# Tuning a nanobody against an SCP2 domain

The surface this nanobody covered was a helix with a beta strand beside it, on an SCP2 domain-containing protein from Nematocera. The helix offered a mix of charged and small nonpolar side chains, while the strand offered backbone groups for hydrogen bonding.

The target sequence: MSFKSDAIIEKIKVRLTKIDPNNRQVEHVYKFNITVGGKVAKTWVLDLKNVKVFEGDSPDVECSVTVSDEDFFAMGSGTLSTKDALAQDKIDVDGNLELVGKLAPFVSSL

The starting nanobody: QVQLVETGGGLVQAGGSLRLSCAASGNTSSIDLYGWYRQAPGKQRELVAAIASLGVADYADSVQGRFTISRDNAKNAVYLQMNSLTPEDTAVYFCNAIRGLSYRGGGSDDYWGQGTQVTVSS

A model of the two together, with the target as the first chain:
Amino acid sequence: MSFKSDAIIEKIKVRLTKIDPNNRQVEHVYKFNITVGGKVAKTWVLDLKNVKVFEGDSPDVECSVTVSDEDFFAMGSGTLSTKDALAQDKIDVDGNLELVGKLAPFVSSL
Amino acid sequence: QVQLVETGGGLVQAGGSLRLSCAASGNTSSIDLYGWYRQAPGKQRELVAAIASLGVADYADSVQGRFTISRDNAKNAVYLQMNSLTPEDTAVYFCNAIRGLSYRGGGSDDYWGQGTQVTVSS
């Protein structure tokens, strides 16, 4: 089974090469639990402190977001905003909710 | 360890084309990203293009539409097709490989080739 979200992770990998170490917009650690049929099927860590993205977990995660494969793809493709995803209960946030807002510019630049 | 060797540089007239190749050898199976960077005299090294393992690519604004990055995973090779060249494209071009972007570890591993000179004459 392929995940639509994998294409977004590819975009993130490429975007990480464009991060200017002297002009950082966000330096936090996020976890994304990707669901299929309501069940977590894959988990990614986006570590913007160390400029990495990897499958799995980390003790350094500050904000955990649970989202369907389709909705993660829509957010990374620019067809679903973070604001609308929150308003429509398409993402479930555990941890510091303020950090979701801080991630929005990074997501919109994908 | 990963070793990168660039070929295909040279002298070309404005409006011309060149194709750069980068051969990767060693432990290449865990490379997350290949890229091409360039450095002109007196300038900082800048990203030209990058491509991830599933083929998603991106480009610097200055080369968008003129340059195409591609990869052949079976050959461990990365290419940069450069069309409509201008004197502003004159630089040493470096192949880059990054391991560890998609894997939890200490530091990421950046590997660089020695570079190949591209000179575009007017």

Residues are numbered sequentially along each chain, without an antibody numbering scheme. At the start, the binder's first two binding loops, CDR1 and CDR2, met the target helix between Glu10 and Lys18. Its third, CDR3, reached the target strand at Lys52, Val53 and Phe54.

Each design made one replacement in the baseline, meaning the best design so far, and was compared with it. All structures and outcomes here were computed from models of the interface, not measured.

1. R104G, in CDR3, left computed binding about the same. The arginine had rested against the target's Phe54 and formed a salt bridge with its Asp60, whereas glycine only grazed Phe54. Those side-chain contacts apparently contributed little on balance, as can happen with a salt bridge exposed to water. The starting nanobody remained the baseline.

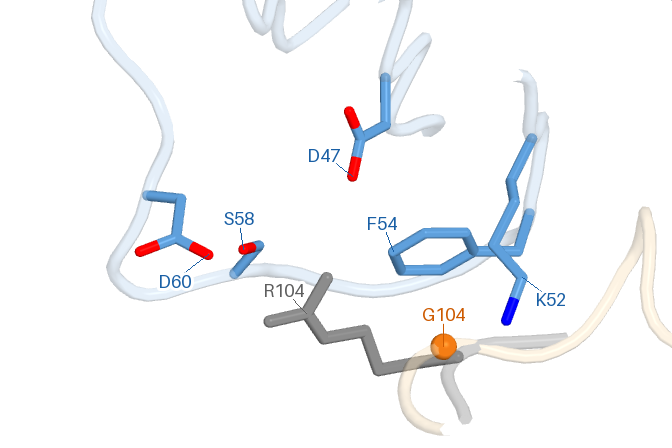
R104G, with the old side chain in gray, the new residue in orange, and target residues including Phe54 and Asp60 in blue. In every panel, a dashed line is a polar contact in that particular model; the description keeps to bonds found in a majority of the models.

2. S30G, in CDR1, was predicted to strengthen binding. Neither serine nor glycine made a lasting contact with the target, so direct contacts did not explain the gain. Glycine allows backbone angles that other residues resist, which may have helped the loop settle. This design became the baseline.

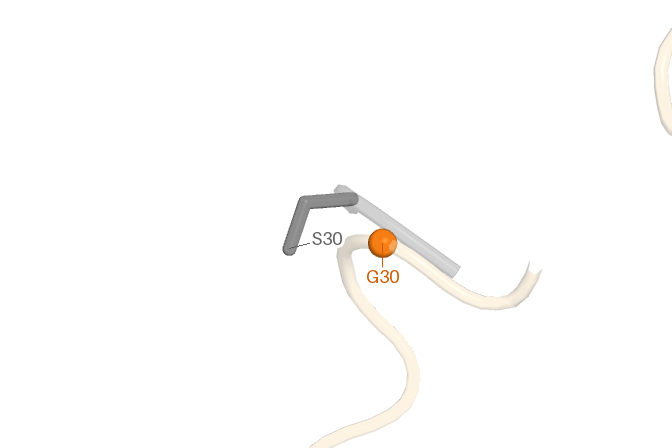
S30G in CDR1, with no target residue near enough to be drawn.

3. L101P, in CDR3, had a positive predicted effect. Proline kept the leucine's backbone hydrogen bond to the target's Val53 and added contact with the neighboring Phe54. The pose also shifted. The binder's Asp32 settled against target Lys13, while nearing the like-charged Glu10, and its Leu47 met target Lys18. Its Val56 lost contacts at target Ala7 and Glu10, and its Ile98 eased away from target Thr17. Proline's ring restricts the backbone and may have held the loop in a shape suited to the strand. L101P joined S30G in the baseline.

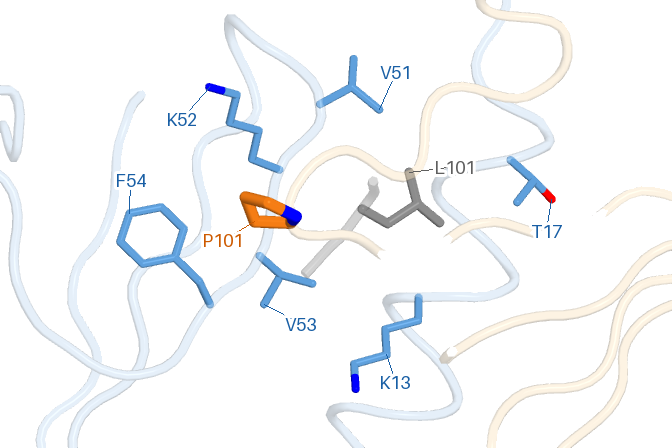
L101P with target Lys13, Thr17 and the strand from Val51 to Phe54.

4. L33V, in CDR1, made little difference to computed binding. Leucine had spanned Lys13, Val14 and Thr17 on the target helix, and the shorter valine reached only Lys13. The binder's Arg104 gained a hydrogen bond to the backbone of target Asn50, which perhaps offset the loss. The baseline kept leucine.

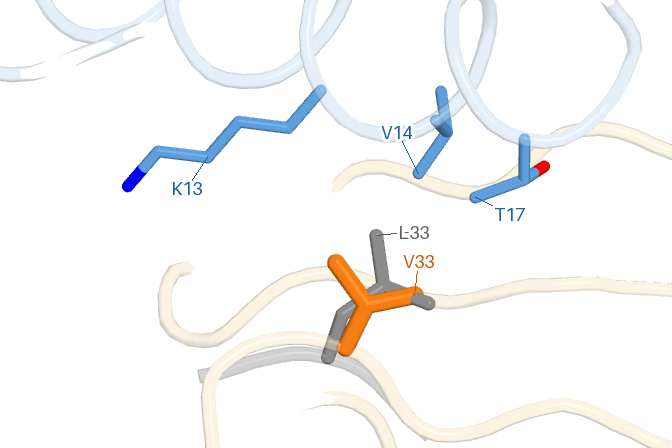
L33V beside the target's Lys13, Val14 and Thr17.

5. P101G was predicted to weaken binding. Glycine preserved the backbone hydrogen bond to target Val53 but gave up the contact with Phe54. The binder's Asp58 also lost its salt bridge to target Arg15, although new contacts formed at target Thr17 and Lys18. A looser loop, lacking proline's fit against the strand, was a plausible cause. Proline stayed.

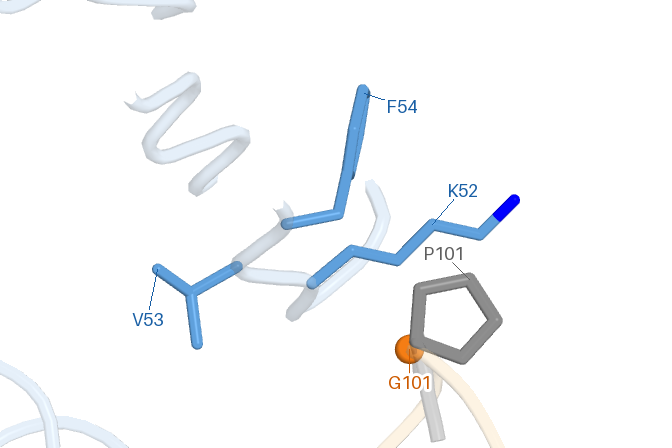
P101G beside the target's Lys52, Val53 and Phe54.

6. A50Y, in CDR2, had a roughly neutral predicted effect. Alanine had touched the target's Val14, while tyrosine lay against its Thr17. The binder's Leu33 lost its own contact with that threonine, and its Asp58 lost the salt bridge to target Arg15. The large ring seemed to trade one set of contacts for another, and it was not kept.

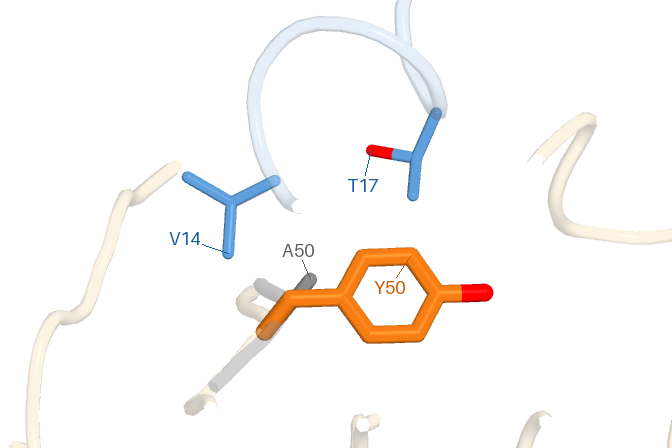
A50Y with target residues Val14 and Thr17.

7. With Y59F, in CDR2, the nanobody was predicted to bind about as well as before. Both residues hydrogen-bonded to the target's Lys18 through their backbone. That bond had no need of tyrosine's hydroxyl, which probably explained why removing it mattered so little. The baseline was unchanged.

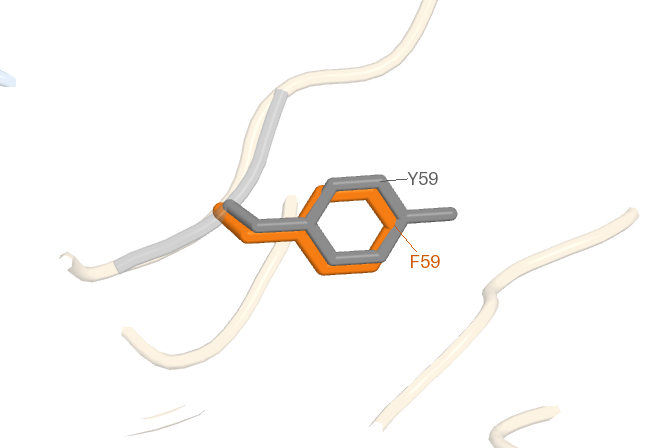
Y59F, with no target residue within drawing distance.

8. G55W, in CDR2, sent computed binding sharply down. Glycine's backbone had hydrogen-bonded to the target's Glu10, but the tryptophan variant could not be placed reliably on the target. The turn likely needed glycine's small size or its backbone freedom, and tryptophan offers neither. The replacement was dropped.

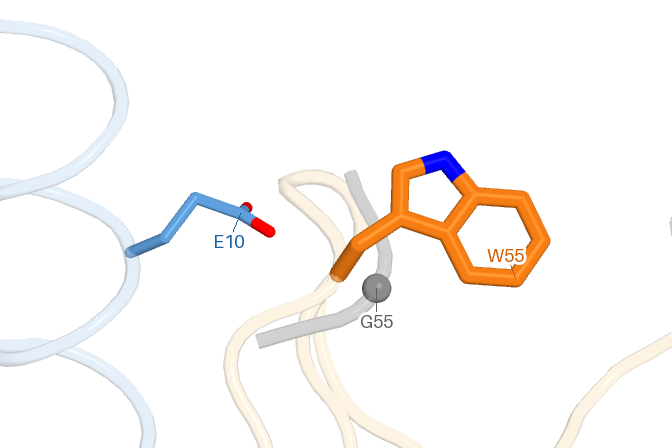
G55W laid onto the earlier design's pose, with target Glu10.

9. Y103W, in CDR3, had a negative predicted effect. Tyrosine had linked the target's helix and strand, nestling against Lys13, Leu16 and Val53 while its backbone bonded to those of Thr17 and Val51. Tryptophan lay elsewhere, against target Phe54, Ser58 and Pro59. The larger ring probably did not fit tyrosine's niche, and the baseline kept Tyr103.

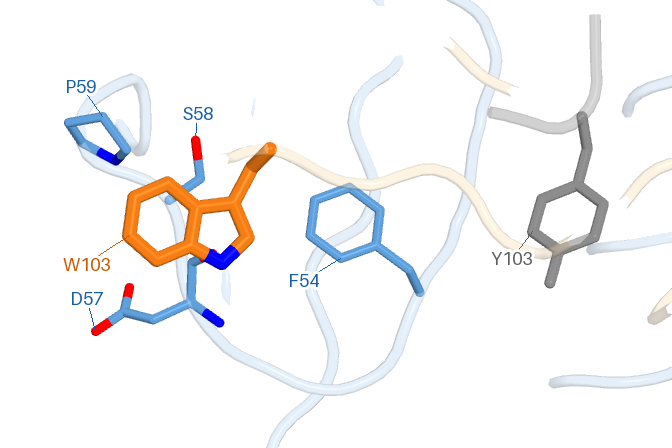
Y103W, with the old binder laid onto the new pose, near target Phe54, Asp57, Ser58 and Pro59.

10. After D32Q, in CDR1, computed binding held about level. Aspartate had formed a salt bridge with the target's Lys13 but also sat near its negatively charged Glu10. Neutral glutamine hydrogen-bonded to Lys13 instead, and the binder's Ala50 lost contact with target Val14. Removing an attraction and a repulsion together may have roughly cancelled out. Aspartate remained.

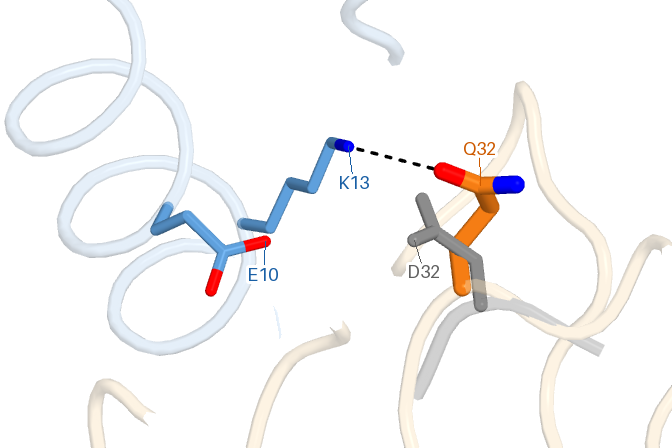
D32Q next to the target's Glu10 and Lys13.

11. P101F was predicted to weaken binding greatly. Phenylalanine kept the backbone bond to target Val53 and touched more of the target than proline had, reaching Lys13, Val53 and Phe54. However, target Thr17 lost both its contact with the binder's Leu33 and its backbone bond to the binder's Tyr103. The bulky ring seemed to make its contacts at the expense of the surrounding fit, and it was discarded.

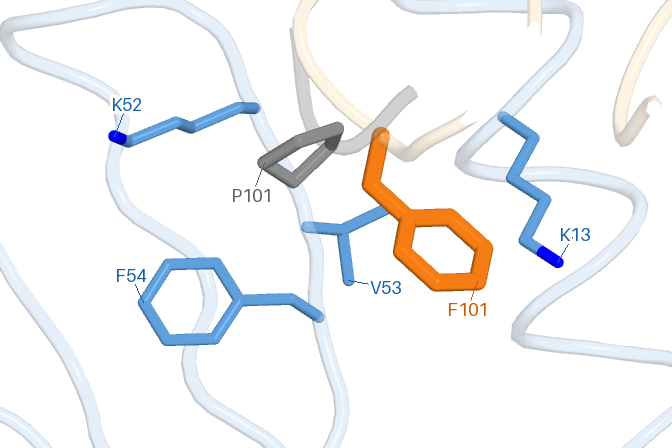
P101F among target Lys13, Lys52, Val53 and Phe54.

12. I98N, in CDR3, lowered computed binding. Isoleucine had only brushed the target's Thr17, and asparagine made no consistent contact. The binder's Leu33 and Tyr103 also lost their holds on that threonine. Isoleucine may therefore have served mainly to support the nearby loops, and it stayed in the baseline.

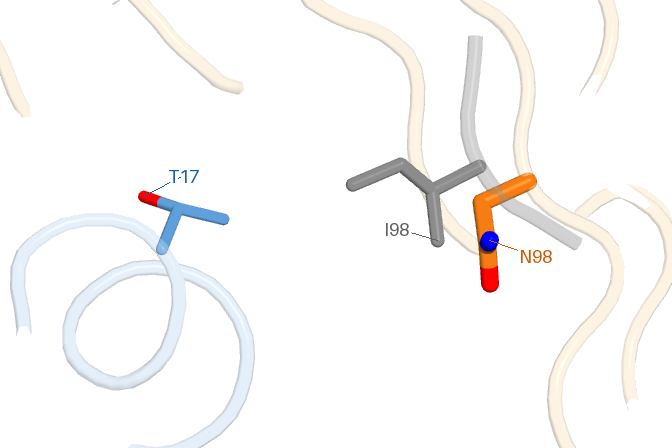
I98N with the target's Thr17.

13. With P101S, the nanobody was predicted to bind worse. Serine made only a glancing contact with target Lys52, losing proline's backbone bond to Val53 and its contact with Phe54. The backbone bond from the binder's Tyr103 to target Val51 went too. This again suggested that proline kept CDR3 aligned with the strand, and serine was not adopted.

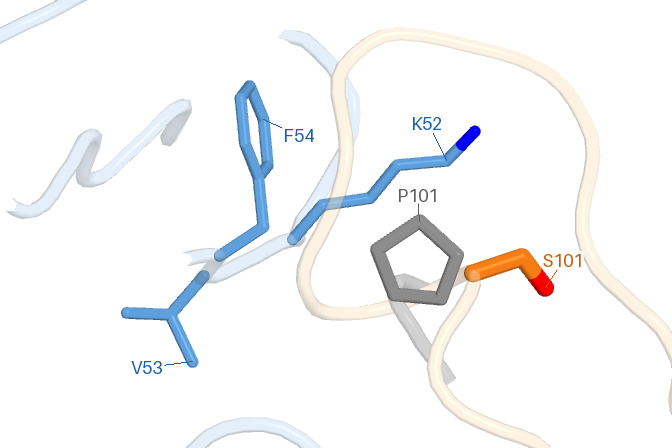
P101S along the target strand at Lys52, Val53 and Phe54.

14. For I98L, the predicted effect was negative. Isoleucine's faint touch on target Thr17 disappeared, which seemed too small a change to explain the result. Leucine has the same size and a similar nonpolar character, so isoleucine's branching close to the backbone may have been what mattered. The baseline stood.

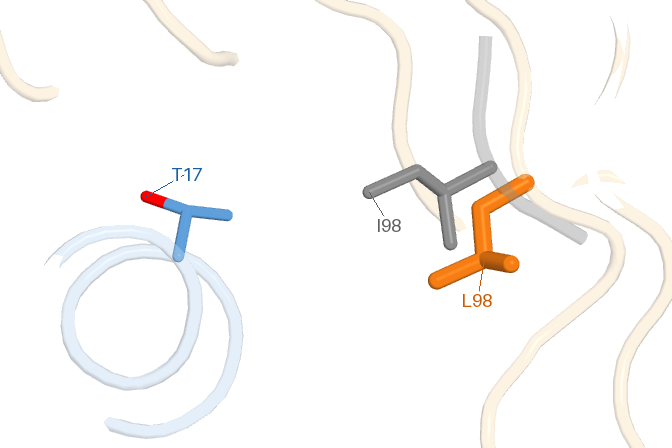
I98L shown with target Thr17.

15. A52K, in CDR2, produced a steep fall in computed binding. Alanine had sat against the target's Glu10, and with lysine there was no dependable model of the complex. A positive charge near a glutamate can look attractive, but the long side chain probably had no room there. Alanine was retained.

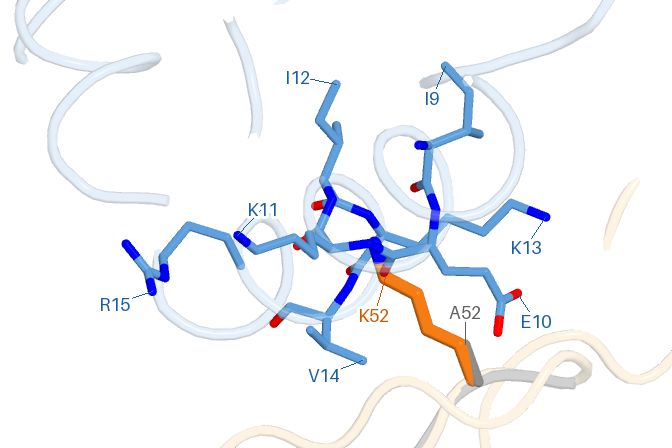
A52K laid onto the earlier design's pose, with target residues Ile9 through Arg15.

16. L54N, in CDR2, left predicted binding essentially unchanged. Leucine had touched the target's Asp6 and Glu10 and made a backbone hydrogen bond to the latter. Asparagine still leaned on Glu10 but lacked the other contacts, while the binder's Asp58 gained contact with target Lys18. The position appeared not to require a nonpolar side chain, though the baseline kept leucine.

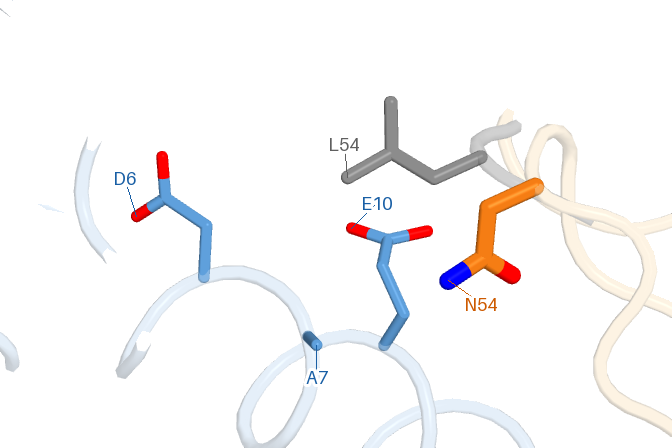
L54N near the target's Asp6, Ala7 and Glu10.

17. A52N gave a design predicted to bind far worse. Where alanine had fitted against target Glu10, asparagine left the binder without a trustworthy placement. Asparagine is neutral and shorter than lysine, so the similar outcomes pointed to crowding more than charge. The replacement was set aside.

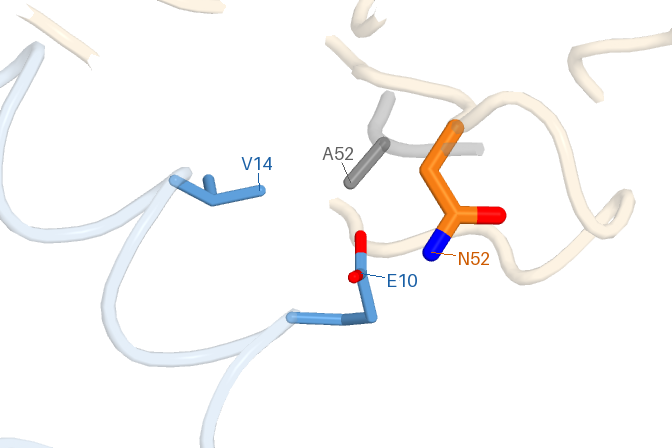
A52N with target residues Glu10 and Val14.

18. L33F had a strongly negative predicted effect. Phenylalanine kept leucine's contacts with target Val14 and Thr17 but lost Lys13. The binder's Asp32 also stopped resting against that lysine, and its Asp58 lost the salt bridge to target Arg15, although its Arg104 gained a bond to target Asn50. Since valine had been tolerated, the ring was likely too bulky to seat against the helix. Leucine stayed.

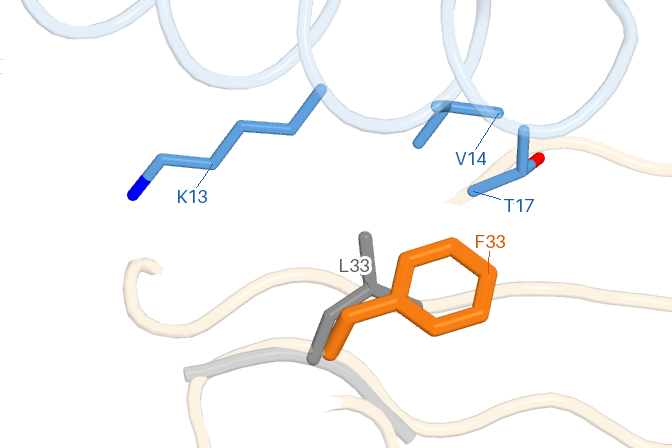
L33F beside Lys13, Val14 and Thr17 of the target helix.

The best design overall was the third, carrying S30G/L101P. It was predicted to bind far better than the starting nanobody, and its interface was modelled with confidence.

Its sequence: QVQLVETGGGLVQAGGSLRLSCAASGNTSGIDLYGWYRQAPGKQRELVAAIASLGVADYADSVQGRFTISRDNAKNAVYLQMNSLTPEDTAVYFCNAIRGPSYRGGGSDDYWGQGTQVTVSS

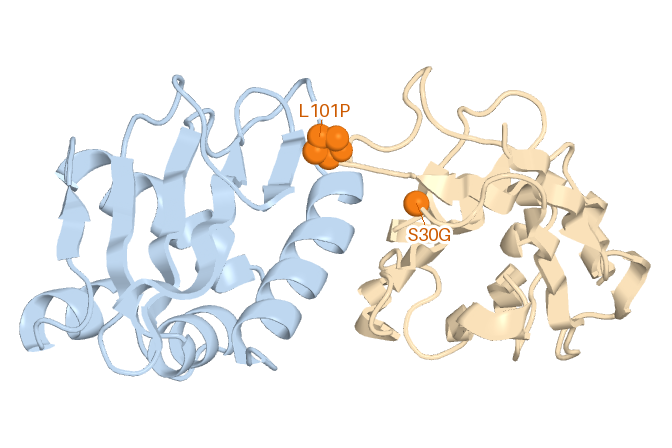
The whole final complex, with the target in pale blue, the binder in pale orange and the S30G/L101P replacements as orange spheres.

The predictions favored a binder that held the target's helix and strand together. On the helix, the binder's Ser53, Leu54 and Gly55 offered backbone hydrogen bonds to target Glu10, with a small alanine alongside at position 52. An aliphatic side chain at binder position 33 suited the patch around target Lys13, Val14 and Thr17. The binder's Asp58 paired with target Arg15 and Lys18, while the charge on its Asp32 proved dispensable.

Along the strand, the models favored proline at binder position 101 and tyrosine at 103, both bonding backbone to backbone, with the tyrosine also reaching the helix. Glycine at binder position 30 and isoleucine at 98 were preferred despite little or no direct contact, probably for their effect on loop shape. The replacements tried at binder positions 50, 54, 59 and 104 were tolerated without benefit.

The main thing to avoid was added bulk where the fit seemed already close. Tryptophan at binder position 55, lysine or asparagine at 52, and phenylalanine at 33 or 101 brought the largest predicted losses. At those sites, the predictions favored compact side chains that let the binder's loops lie close to the target.